# Tuning an antibody against a Rothia peptidase C39 domain

An arginine on one of the target's strands marks this site, with a hydrophobic patch and a pair of acidic residues nearby. The target is a peptidase C39 domain-containing protein from Rothia, and the binder is an antibody Fv. Every structure and outcome here comes from computation, and none has been measured in an experiment.

Target sequence: MKRLPVIKQLTATGCGAACLAMMAKSLGIKLSYAEAAEVCSPGRDGVNALTILKGAQQLGMRGRGLRVEVDSFTALELPVILHWGFNHFVVLEKWNGANGTIVDPNHGRRRVDWEEVDSKFTGVCMQK

Starting Fv: VH: QVQLKESGPGLVAPSQSLSITCTVSGFSMGLRSVHWVRQPPGKGLEWLGMMSSRESNEYNSALKSRLSISKDNSKSQVFLKMNSLQTDDTAMYYCASFLWEFEKNHAYWGQGTSVTVSS VL: DIVMTQSPSSLAMSVGQKVTMNCKSSQSLYFSQFQKNFLAWYQQKPGQSPKLLIYFASTRDSGVPDRFIGSGSGTDFTLTISSVEAEDLADYFCQQRLAKSRTFGGGTKVEIK

Here is the predicted structure of the unmutated complex.
């Protein structure tokens, strides 16, 4: 029942780095937002799921990207990073099959229901 | 260690319904998605549908009116039902899992079950 | 549904010859978040279930011989067998994995003369 630290993004494009930092801390890896941002953003291309996964792997995490459905969330080993909306990332901390808790680098920790997750989740998640 | 195995009726009369069971084992994360694919004798693979969520299952648009996919998580089983069978529904029916991971795709296929639609 | 079109439908080759088959999708299979084309190739030998050969358009699955070469991007993809062997007698299918509907091409039958 260990709660994730809430790490907010410092820039408009820093949501992936914030999520990676939260995931790393859940594994006992000491990683600042700034260090996560360096690992995730090596160039001009910005942050996408690939750069987050490569960053995780550089830190010695497994860093697996999966295509899944919301029905499968009960089978996932949480926490996981979710690709959210058009170009955002959040961390799913808890899920009971209908409701859960996300940690959003923009808005902090909040509750979500199935309808919002189904609407926002793109199908791409990243495991530790 | 993922295994999928189909079980079906073998022979079905025209206009009747087809029911096939896919039993899944060796998947520690639970049942994620199971796809149904058929292959008429000497022909290609035709994707039929998938169990996604109860409200958003996806079906081959040409066959959607005749197809229903459901599951029983306690038995690790996925069910395909197809109505109003005709002789051109004669095929090998497979269940399969097509998972994607960043470094590797996974494709697990059952051995298939033969269904003949004949009077 | 994303429509997948394969050509040719069949071909017959002698051992050692180069085999080329094509797959065209009705829409791009490029997924920008992972910078990958979500296209797979399968081999199906007589009497067997399909076997994954290639994923992400050009990555060979574990244990697949180097003679199997996937290429292409976007909507146009090619599977090449650089020097065909007798054991390559099979049907070959492309599959898109971008949409939930995971549709297949019509197949290419490769026969050995």
């Amino acid at each position: 029942m260990k709660r994730l630290p809430v790490i907010k993004q410092l820039t408009a494009t820093g949501c992936g780095a914030a999520c990676l930092a939260m995931m790393a801390k859940s594994l006992g890896i000491k990683l600042s937002y700034a260090e996560a941002a360096e690992v995730c953003s090596p160039g001009r291309d910005g942050v996408n799921a690939l750069t987050i996964l490569k960053g995780a792997q550089q830190l010695g995490m497994r860093g697996r990207g999966l295509r899944v459905e919301v029905d499968s969330f009960t089978a996932l080993e949480l926490p996981v990073i979710l690709h959210w909306g058009f170009n955002h990332f959040v961390v799913l901390e808890k899920w009971n099959g209908a409701n859960g808790t996300i940690v959003d680098p923009n808005h902090g920790r909040r509750r979500v229901d199935w309808e919002e997750v189904d609407s926002k989740f793109t199908g791409v998640c990243m495991q530790k | 260690q993922v295994q999928l195995k189909e079980s079906g009726p073998g022979l079905v009369a025209p206009s009747q319904s087809l029911s096939i069971t896919c039993t899944v084992s060796g998947f520690s994360m639970g049942l994620r998605s199971v796809h149904w694919v058929r292959q008429p004798p000497g022909k290609g693979l035709e994707w039929l549908g998938m169990m996604s969520s109860r409200e958003s299952n996806e079906y081959n648009s040409a066959l959607k009116s005749r197809l229903s996919i459901s599951k029983d998580n306690s038995k690790s089983q996925v069910f395909l039902k197809m109505n109003s069978l005709q002789t051109d529904d004669t095929a090998m029916y497979y269940c399969a899992s097509f998972l994607w991971e960043f470094e590797k795709n996974h494709a697990y296929w059952g051995q298939g079950t033969s269904v003949t639609v004949s009077s | 549904d994303i429509v997948m079109t394969q050509s040719p439908s069949s071909l017959a080759m002698s051992v050692g010859q180069k085999v080329t088959m094509n797959c065209k999708s009705s829409q791009s299979l490029y997924f920008s978040q992972f910078q990958k084309n979500f296209l797979a190739w399968y081999q199906q030998k007589p009497g067997q279930s399909p076997k994954l050969l290639i994923y992400f358009a050009s990555t060979r699955d574990s244990g697949v011989p180097d003679r199997f070469i996937g290429s292409g991007s976007g909507t146009d993809f090619t599977l090449t067998i650089s020097s065909v062997e007798a054991e390559d007698l099979a049907d070959y299918f492309c599959q898109q994995r971008l949409a939930k509907s995971r549709t297949f091409g019509g197949g290419t039958k490769v026969e050995i003369k």

Numbering runs sequentially along each chain and follows no antibody scheme. Antibody residues are marked heavy or light.

At the start, that arginine, target Arg67, lies against heavy Trp100 and hydrogen-bonds to the backbone of light Arg97 and Leu98. Heavy Phe102 and CDR-L1 cover the patch around target Leu50, Leu53 and Val124, while CDR-H2 meets the acidic pair, target Glu69 and Asp71. Each step mutates the best design so far.

## Heavy glutamate 55 to arginine, light phenylalanine 31 to threonine

This pair ranks lower than the start and is dropped. Heavy Glu55 only grazes target Trp114, whereas light Phe31 rests on target Val124. The variant has no reliable pose, so the charge reversal, the lost ring or both could be responsible.

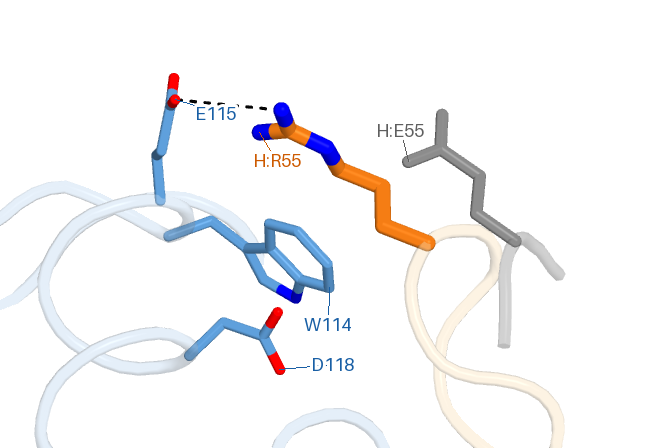
Heavy glutamate 55 to arginine near target Trp114, Glu115 and Asp118, with the old side chain gray, the new orange and the target blue. Each close-up shows one of several predicted models, with close polar atoms joined by dashes; the description keeps to bonds found in a majority of the models.

## Light phenylalanine 31 to methionine, light glutamine 33 to asparagine

Predicted binding is reduced, and the starting design stays. Light Gln33 lies against target Asn48 and His83 and hydrogen-bonds to the backbone of target Ala49 and Leu50. Shortening it while removing the light Phe31 ring may loosen CDR-L1, though the new contacts are uncertain.

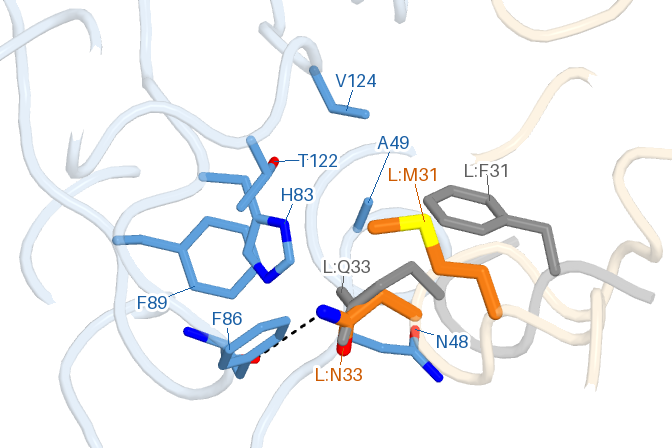
Light phenylalanine 31 to methionine and glutamine 33 to asparagine, near target Asn48, His83 and Val124.

## Heavy tryptophan 100 to glutamine

This mutation is computed to be strongly favorable and is carried forward. The tryptophan lies against target Leu66 and Arg67. Glutamine keeps the latter contact and adds a backbone-to-backbone hydrogen bond there.

Elsewhere, light Phe31 and Phe34 close onto target Arg67 and heavy Lys71 forms a salt bridge with target Asp71, while light Lys100 loses its packing against target Glu69. Removing the bulky indole probably lets CDR-H3 and its neighbors settle against the strand.

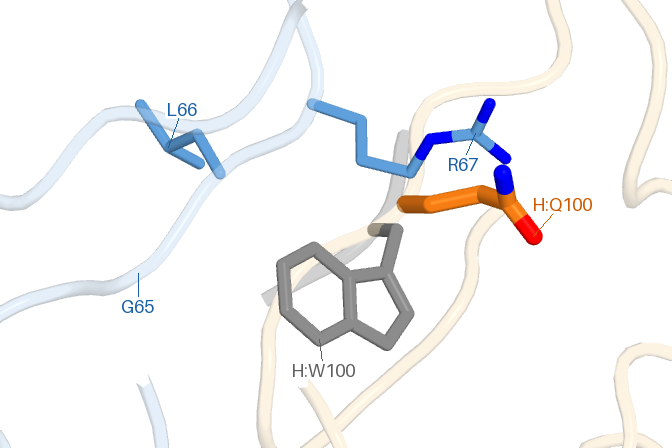
Heavy tryptophan 100 to glutamine, beside target Gly65, Leu66 and Arg67.

## Heavy serine 53 to aspartate

The aspartate ranks lower and is not kept. Serine only brushes target Asp71, Trp114 and Asp118. Its replacement gains packing against the tryptophan but puts a carboxylate close to both target aspartates, and repulsion likely outweighs the added contact.

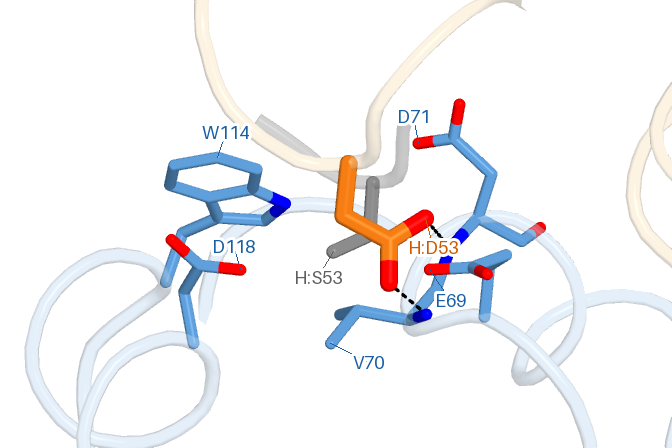
Heavy serine 53 to aspartate, among target Asp71, Trp114 and Asp118.

## Heavy leucine 31 to lysine, heavy arginine 54 to phenylalanine

Predicted binding is sharply reduced, so neither mutation stays. Heavy Leu31 sits against target Ala75 and Leu76, and heavy Arg54 against target Trp114. The pair adds charge at a nonpolar contact and removes it near an acidic surface. Either could hurt, and the variant cannot be placed reliably.

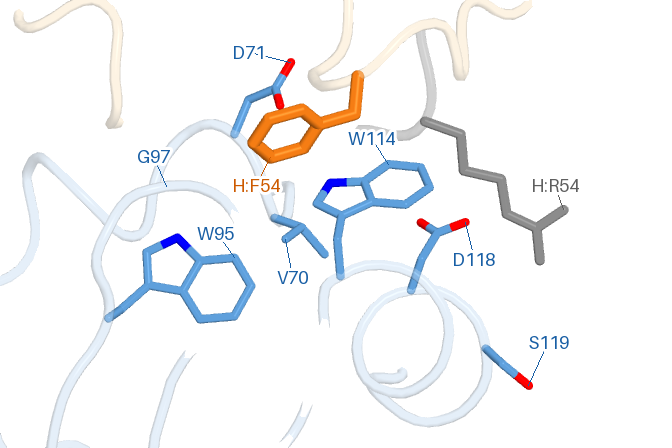
Heavy arginine 54 to phenylalanine, overlaid on the earlier pose near target Asp71, Trp114 and Asp118.

## Heavy arginine 54 to threonine

This single mutation ranks far lower and is discarded. No dependable pose emerges, but a short, branched threonine would struggle to reach target Trp114 as arginine does. This version of the antibody seems to rely on that reach or on the positive charge.

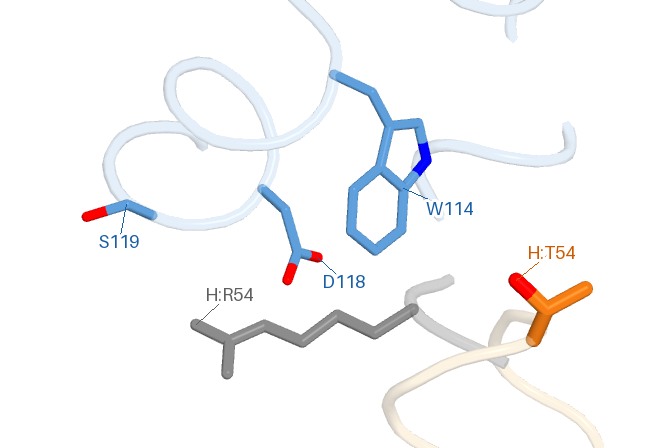
Heavy arginine 54 to threonine, overlaid on the earlier pose near target Trp114 and Asp118.

## Light glutamine 33 to asparagine

On its own, this mutation is computed to be strongly unfavorable, and glutamine stays. Asparagine keeps the amide but is one methylene shorter. It may hold a polar group awkwardly where glutamine fits against target Asn48 and His83, although the pose is too uncertain to show this.

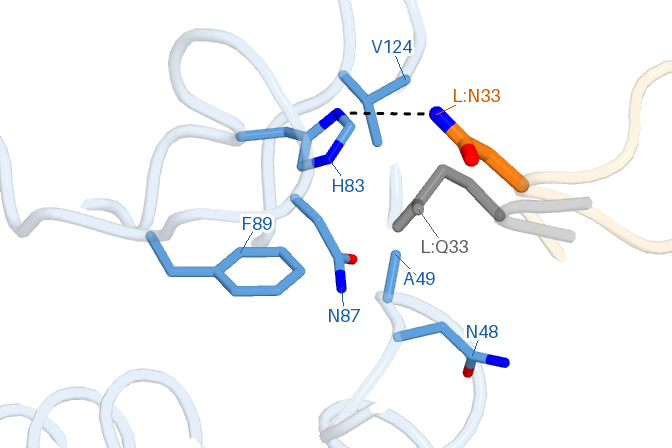
Light glutamine 33 to asparagine, near target Asn48, Ala49 and His83.

## Light glutamine 33 to methionine, light phenylalanine 38 to methionine

Predicted binding is essentially unchanged, and the pair is not adopted. Light Met33 gives up glutamine's hydrogen bonds and nestles against target Ala49, His83 and Val124. Light Met38 hardly reaches target Arg67, on which the ring rests.

Meanwhile, heavy Ser53 and Glu55 gain contact with target Trp114, and heavy Phe102 with target Val124. The new packing plausibly offsets the losses.

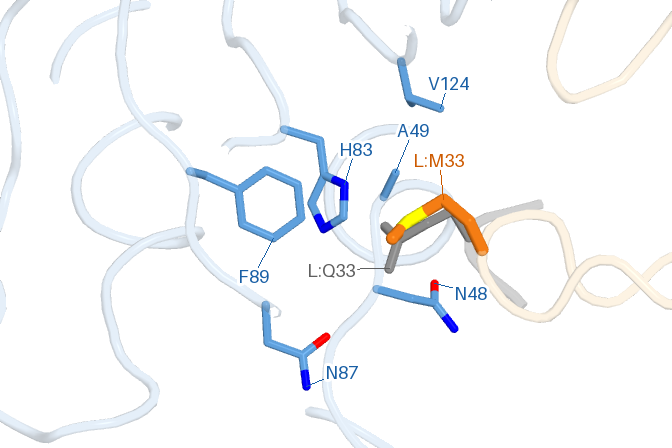
Light glutamine 33 to methionine, near target Ala49, His83 and Val124.

## Heavy glycine 30 to asparagine, heavy serine 53 to threonine

Together these rank far lower and are dropped. The backbone of heavy Gly30 hydrogen-bonds to target Ser72, while heavy Ser53 makes only glancing contacts. Glycine may allow a loop shape that a side chain disturbs, but this step gives no trustworthy pose and cannot separate the mutations.

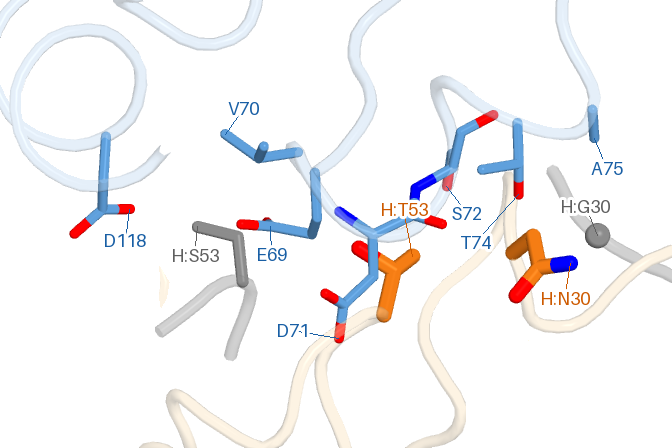
Heavy glycine 30 to asparagine and serine 53 to threonine, overlaid on the earlier pose near target Asp71 and Ser72.

## Heavy arginine 54 to asparagine, light lysine 100 to tyrosine

The combination is computed to be very unfavorable and is set aside. It replaces both the arginine lying on target Trp114 and the lysine that forms a salt bridge with target Glu69. The new arrangement is unresolved, but removing positive charges beside an acidic surface is a plausible cost.

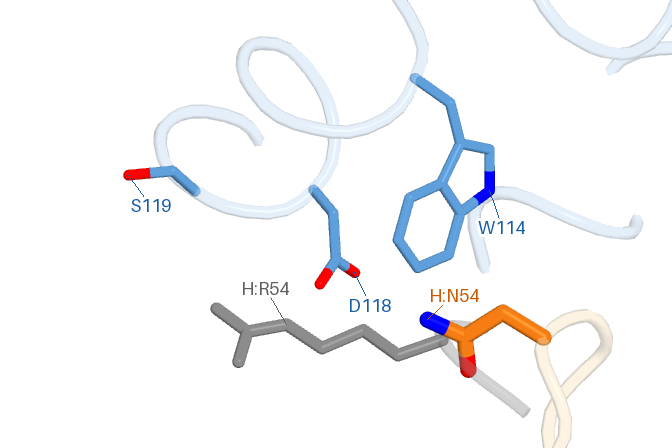
Heavy arginine 54 to asparagine, overlaid on the earlier pose near target Trp114 and Asp118.

## Heavy serine 53 to threonine

Threonine alone ranks about the same, so serine stays. With its extra methyl group it rests against target Trp114, to no evident benefit. The large loss when it accompanies heavy Asn30 therefore points to that asparagine, or to the combination.

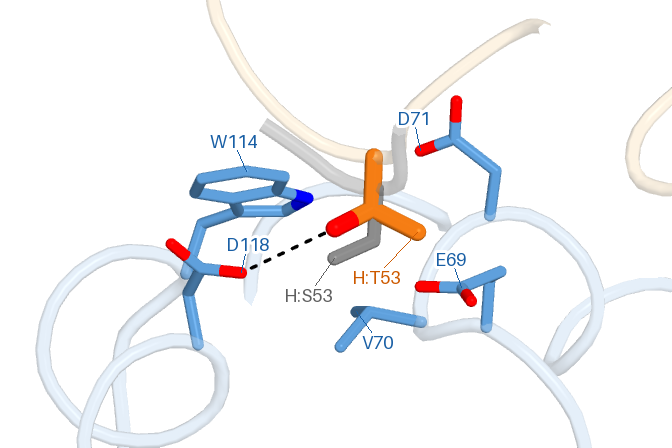
Heavy serine 53 to threonine, near target Asp71, Trp114 and Asp118.

## Heavy leucine 31 to tyrosine, light phenylalanine 31 to tryptophan

These larger side chains leave predicted binding about level, and neither is kept. Light Trp31 meets target Arg67 and Val124 just as phenylalanine does. Heavy Tyr31 trades leucine's packing against target Ala75 and Leu76 for faint contacts, suggesting that this packing is dispensable.

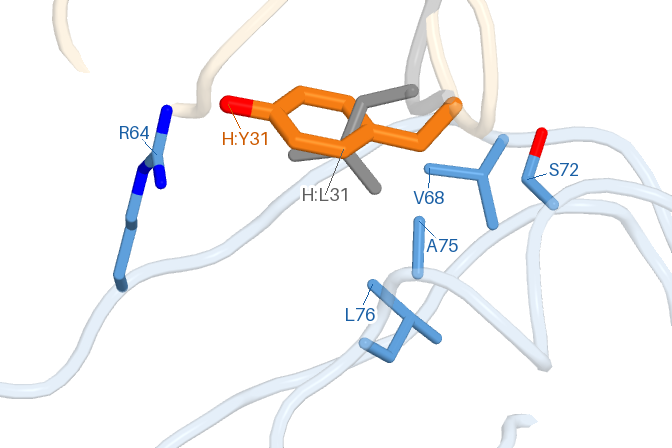
Heavy leucine 31 to tyrosine, near target Arg64, Ala75 and Leu76.

## Heavy leucine 31 to arginine

Predicted binding is greatly reduced, and leucine stays. The variant has no reliable pose, but the pattern is suggestive: designs with arginine or lysine here fare badly, while the one with tyrosine holds level. Positive charge probably suits neither the nonpolar target Ala75 and Leu76 nor nearby target Arg64.

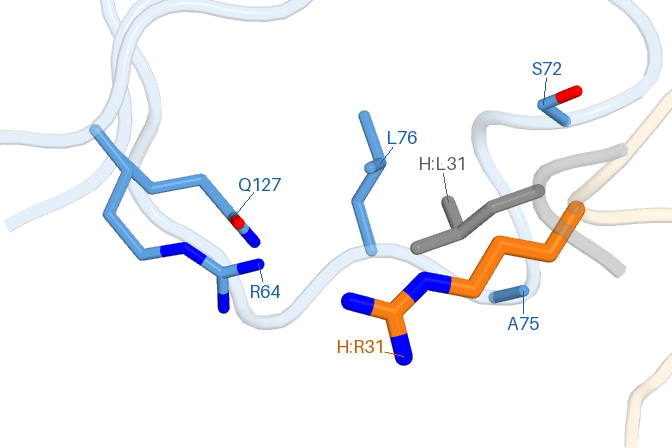
Heavy leucine 31 to arginine, near target Arg64, Ala75 and Leu76.

## Heavy arginine 32 to tyrosine, heavy serine 33 to lysine

This pair ranks higher and becomes the best design so far. Heavy Ser33 only skims target Glu69, whereas heavy Lys33 forms a salt bridge with target Asp71. Heavy position 32 has no persistent target contact before or after.

The backbone of heavy Ser53 also gains a hydrogen bond to target Glu69, and heavy Gln100 loses its packing against target Arg67. The salt bridge is an attractive explanation, but neither mutation is tested alone.

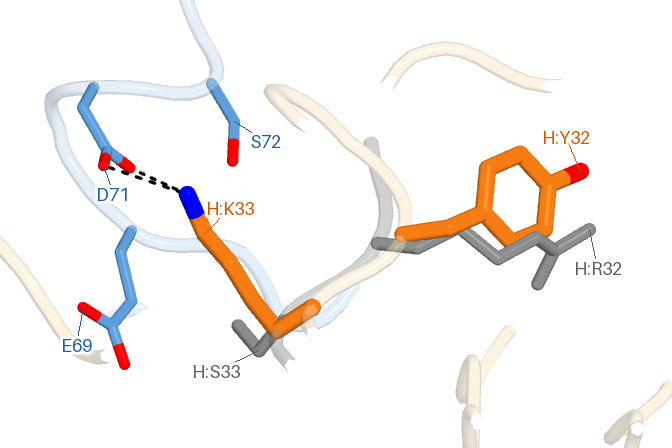
Heavy arginine 32 to tyrosine and serine 33 to lysine, near target Glu69, Asp71 and Ser72.

## Heavy arginine 54 to valine, light glutamine 33 to valine

The two valines are computed to be roughly neutral and are not retained. Light Val33 keeps contact with target His83 and Val124 without glutamine's hydrogen bonds, much as methionine does. Heavy Val54 leaves target Trp114, heavy Ser52 switches its hydrogen bond from target Glu69 to Asp71, and heavy Ser53 loses its bond to target Glu69.

The contacts do not explain why valine is tolerated at heavy 54 when the similarly shaped threonine is so costly. The partner mutation or the newly added heavy Lys33 may compensate.

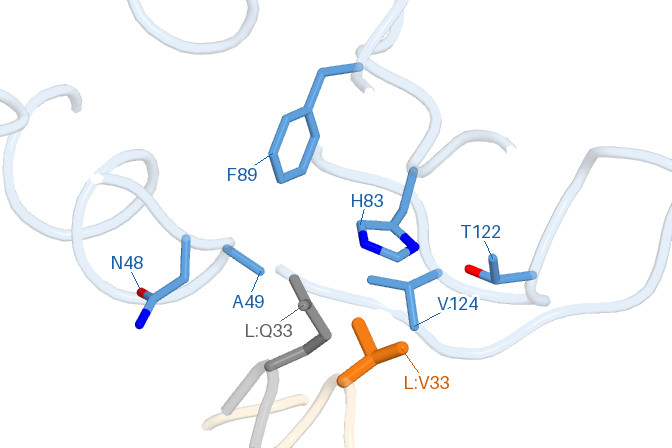
Light glutamine 33 to valine, near target Ala49, His83 and Val124.

## Heavy phenylalanine 102 to isoleucine

Predicted binding is improved, and isoleucine is kept. It preserves the packing against target Leu50, Leu53 and Gly65 and the backbone hydrogen bond to that glycine, and it also reaches target Ala49. A branched aliphatic side chain seems to fit this patch better than a flat ring.

Nearby, heavy Glu103 gains contact with target Leu53, and light Gln33 exchanges packing against target Ala49 for a backbone-to-backbone hydrogen bond. The gain comes even though light Phe34 leaves target Arg67 and the like-charged light Arg102 approaches it.

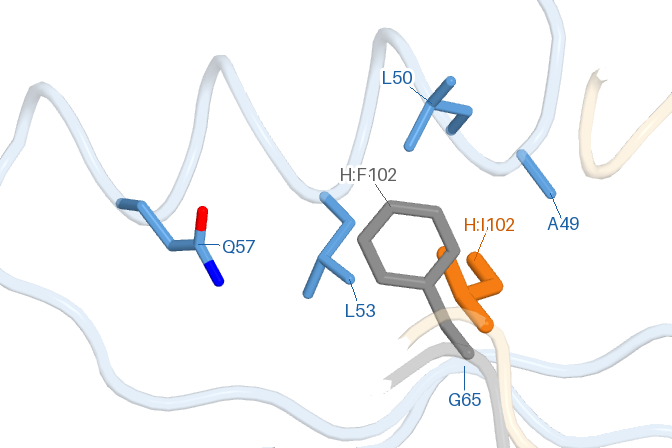
Heavy phenylalanine 102 to isoleucine, near target Ala49, Leu50, Leu53 and Gly65.

## The resulting design

The best design overall ranks far higher than the start. Its mutations are all in the heavy chain: arginine 32 to tyrosine, serine 33 to lysine, tryptophan 100 to glutamine and phenylalanine 102 to isoleucine. Its interface is predicted with confidence.

Final Fv: VH: QVQLKESGPGLVAPSQSLSITCTVSGFSMGLYKVHWVRQPPGKGLEWLGMMSSRESNEYNSALKSRLSISKDNSKSQVFLKMNSLQTDDTAMYYCASFLQEIEKNHAYWGQGTSVTVSS VL: DIVMTQSPSSLAMSVGQKVTMNCKSSQSLYFSQFQKNFLAWYQQKPGQSPKLLIYFASTRDSGVPDRFIGSGSGTDFTLTISSVEAEDLADYFCQQRLAKSRTFGGGTKVEIK

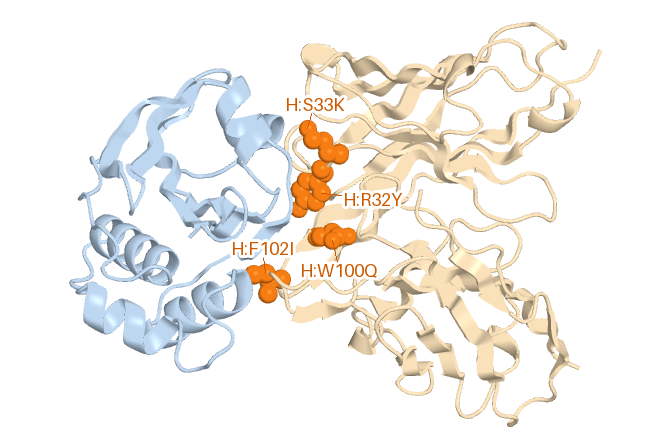
The final complex, with the target pale blue, the antibody pale orange and the mutated side chains as orange spheres.

## What this target wants from a binder

The predictions favor a CDR-H3 whose backbone pairs with target Gly65 and Arg67, with glutamine preferred over tryptophan at heavy 100 and isoleucine over phenylalanine at heavy 102. Heavy Glu101 adds a salt bridge to target Arg64, while light Phe31, light Phe38 and the CDR-L3 backbone surround target Arg67.

On the acidic side, they favor lysines at heavy 33 and light 100, facing target Asp71 and Glu69 respectively, though both are tested only in paired mutations. Heavy 53 suits a small hydroxyl side chain, and glycine at heavy 30 and arginine at heavy 54 are the safest choices. Light 33 suits glutamine, with nonpolar methionine or valine tolerated in the pairs tried.

The predictions disfavor positive charge at heavy 31, aspartate at heavy 53, threonine at heavy 54 and asparagine at light 33.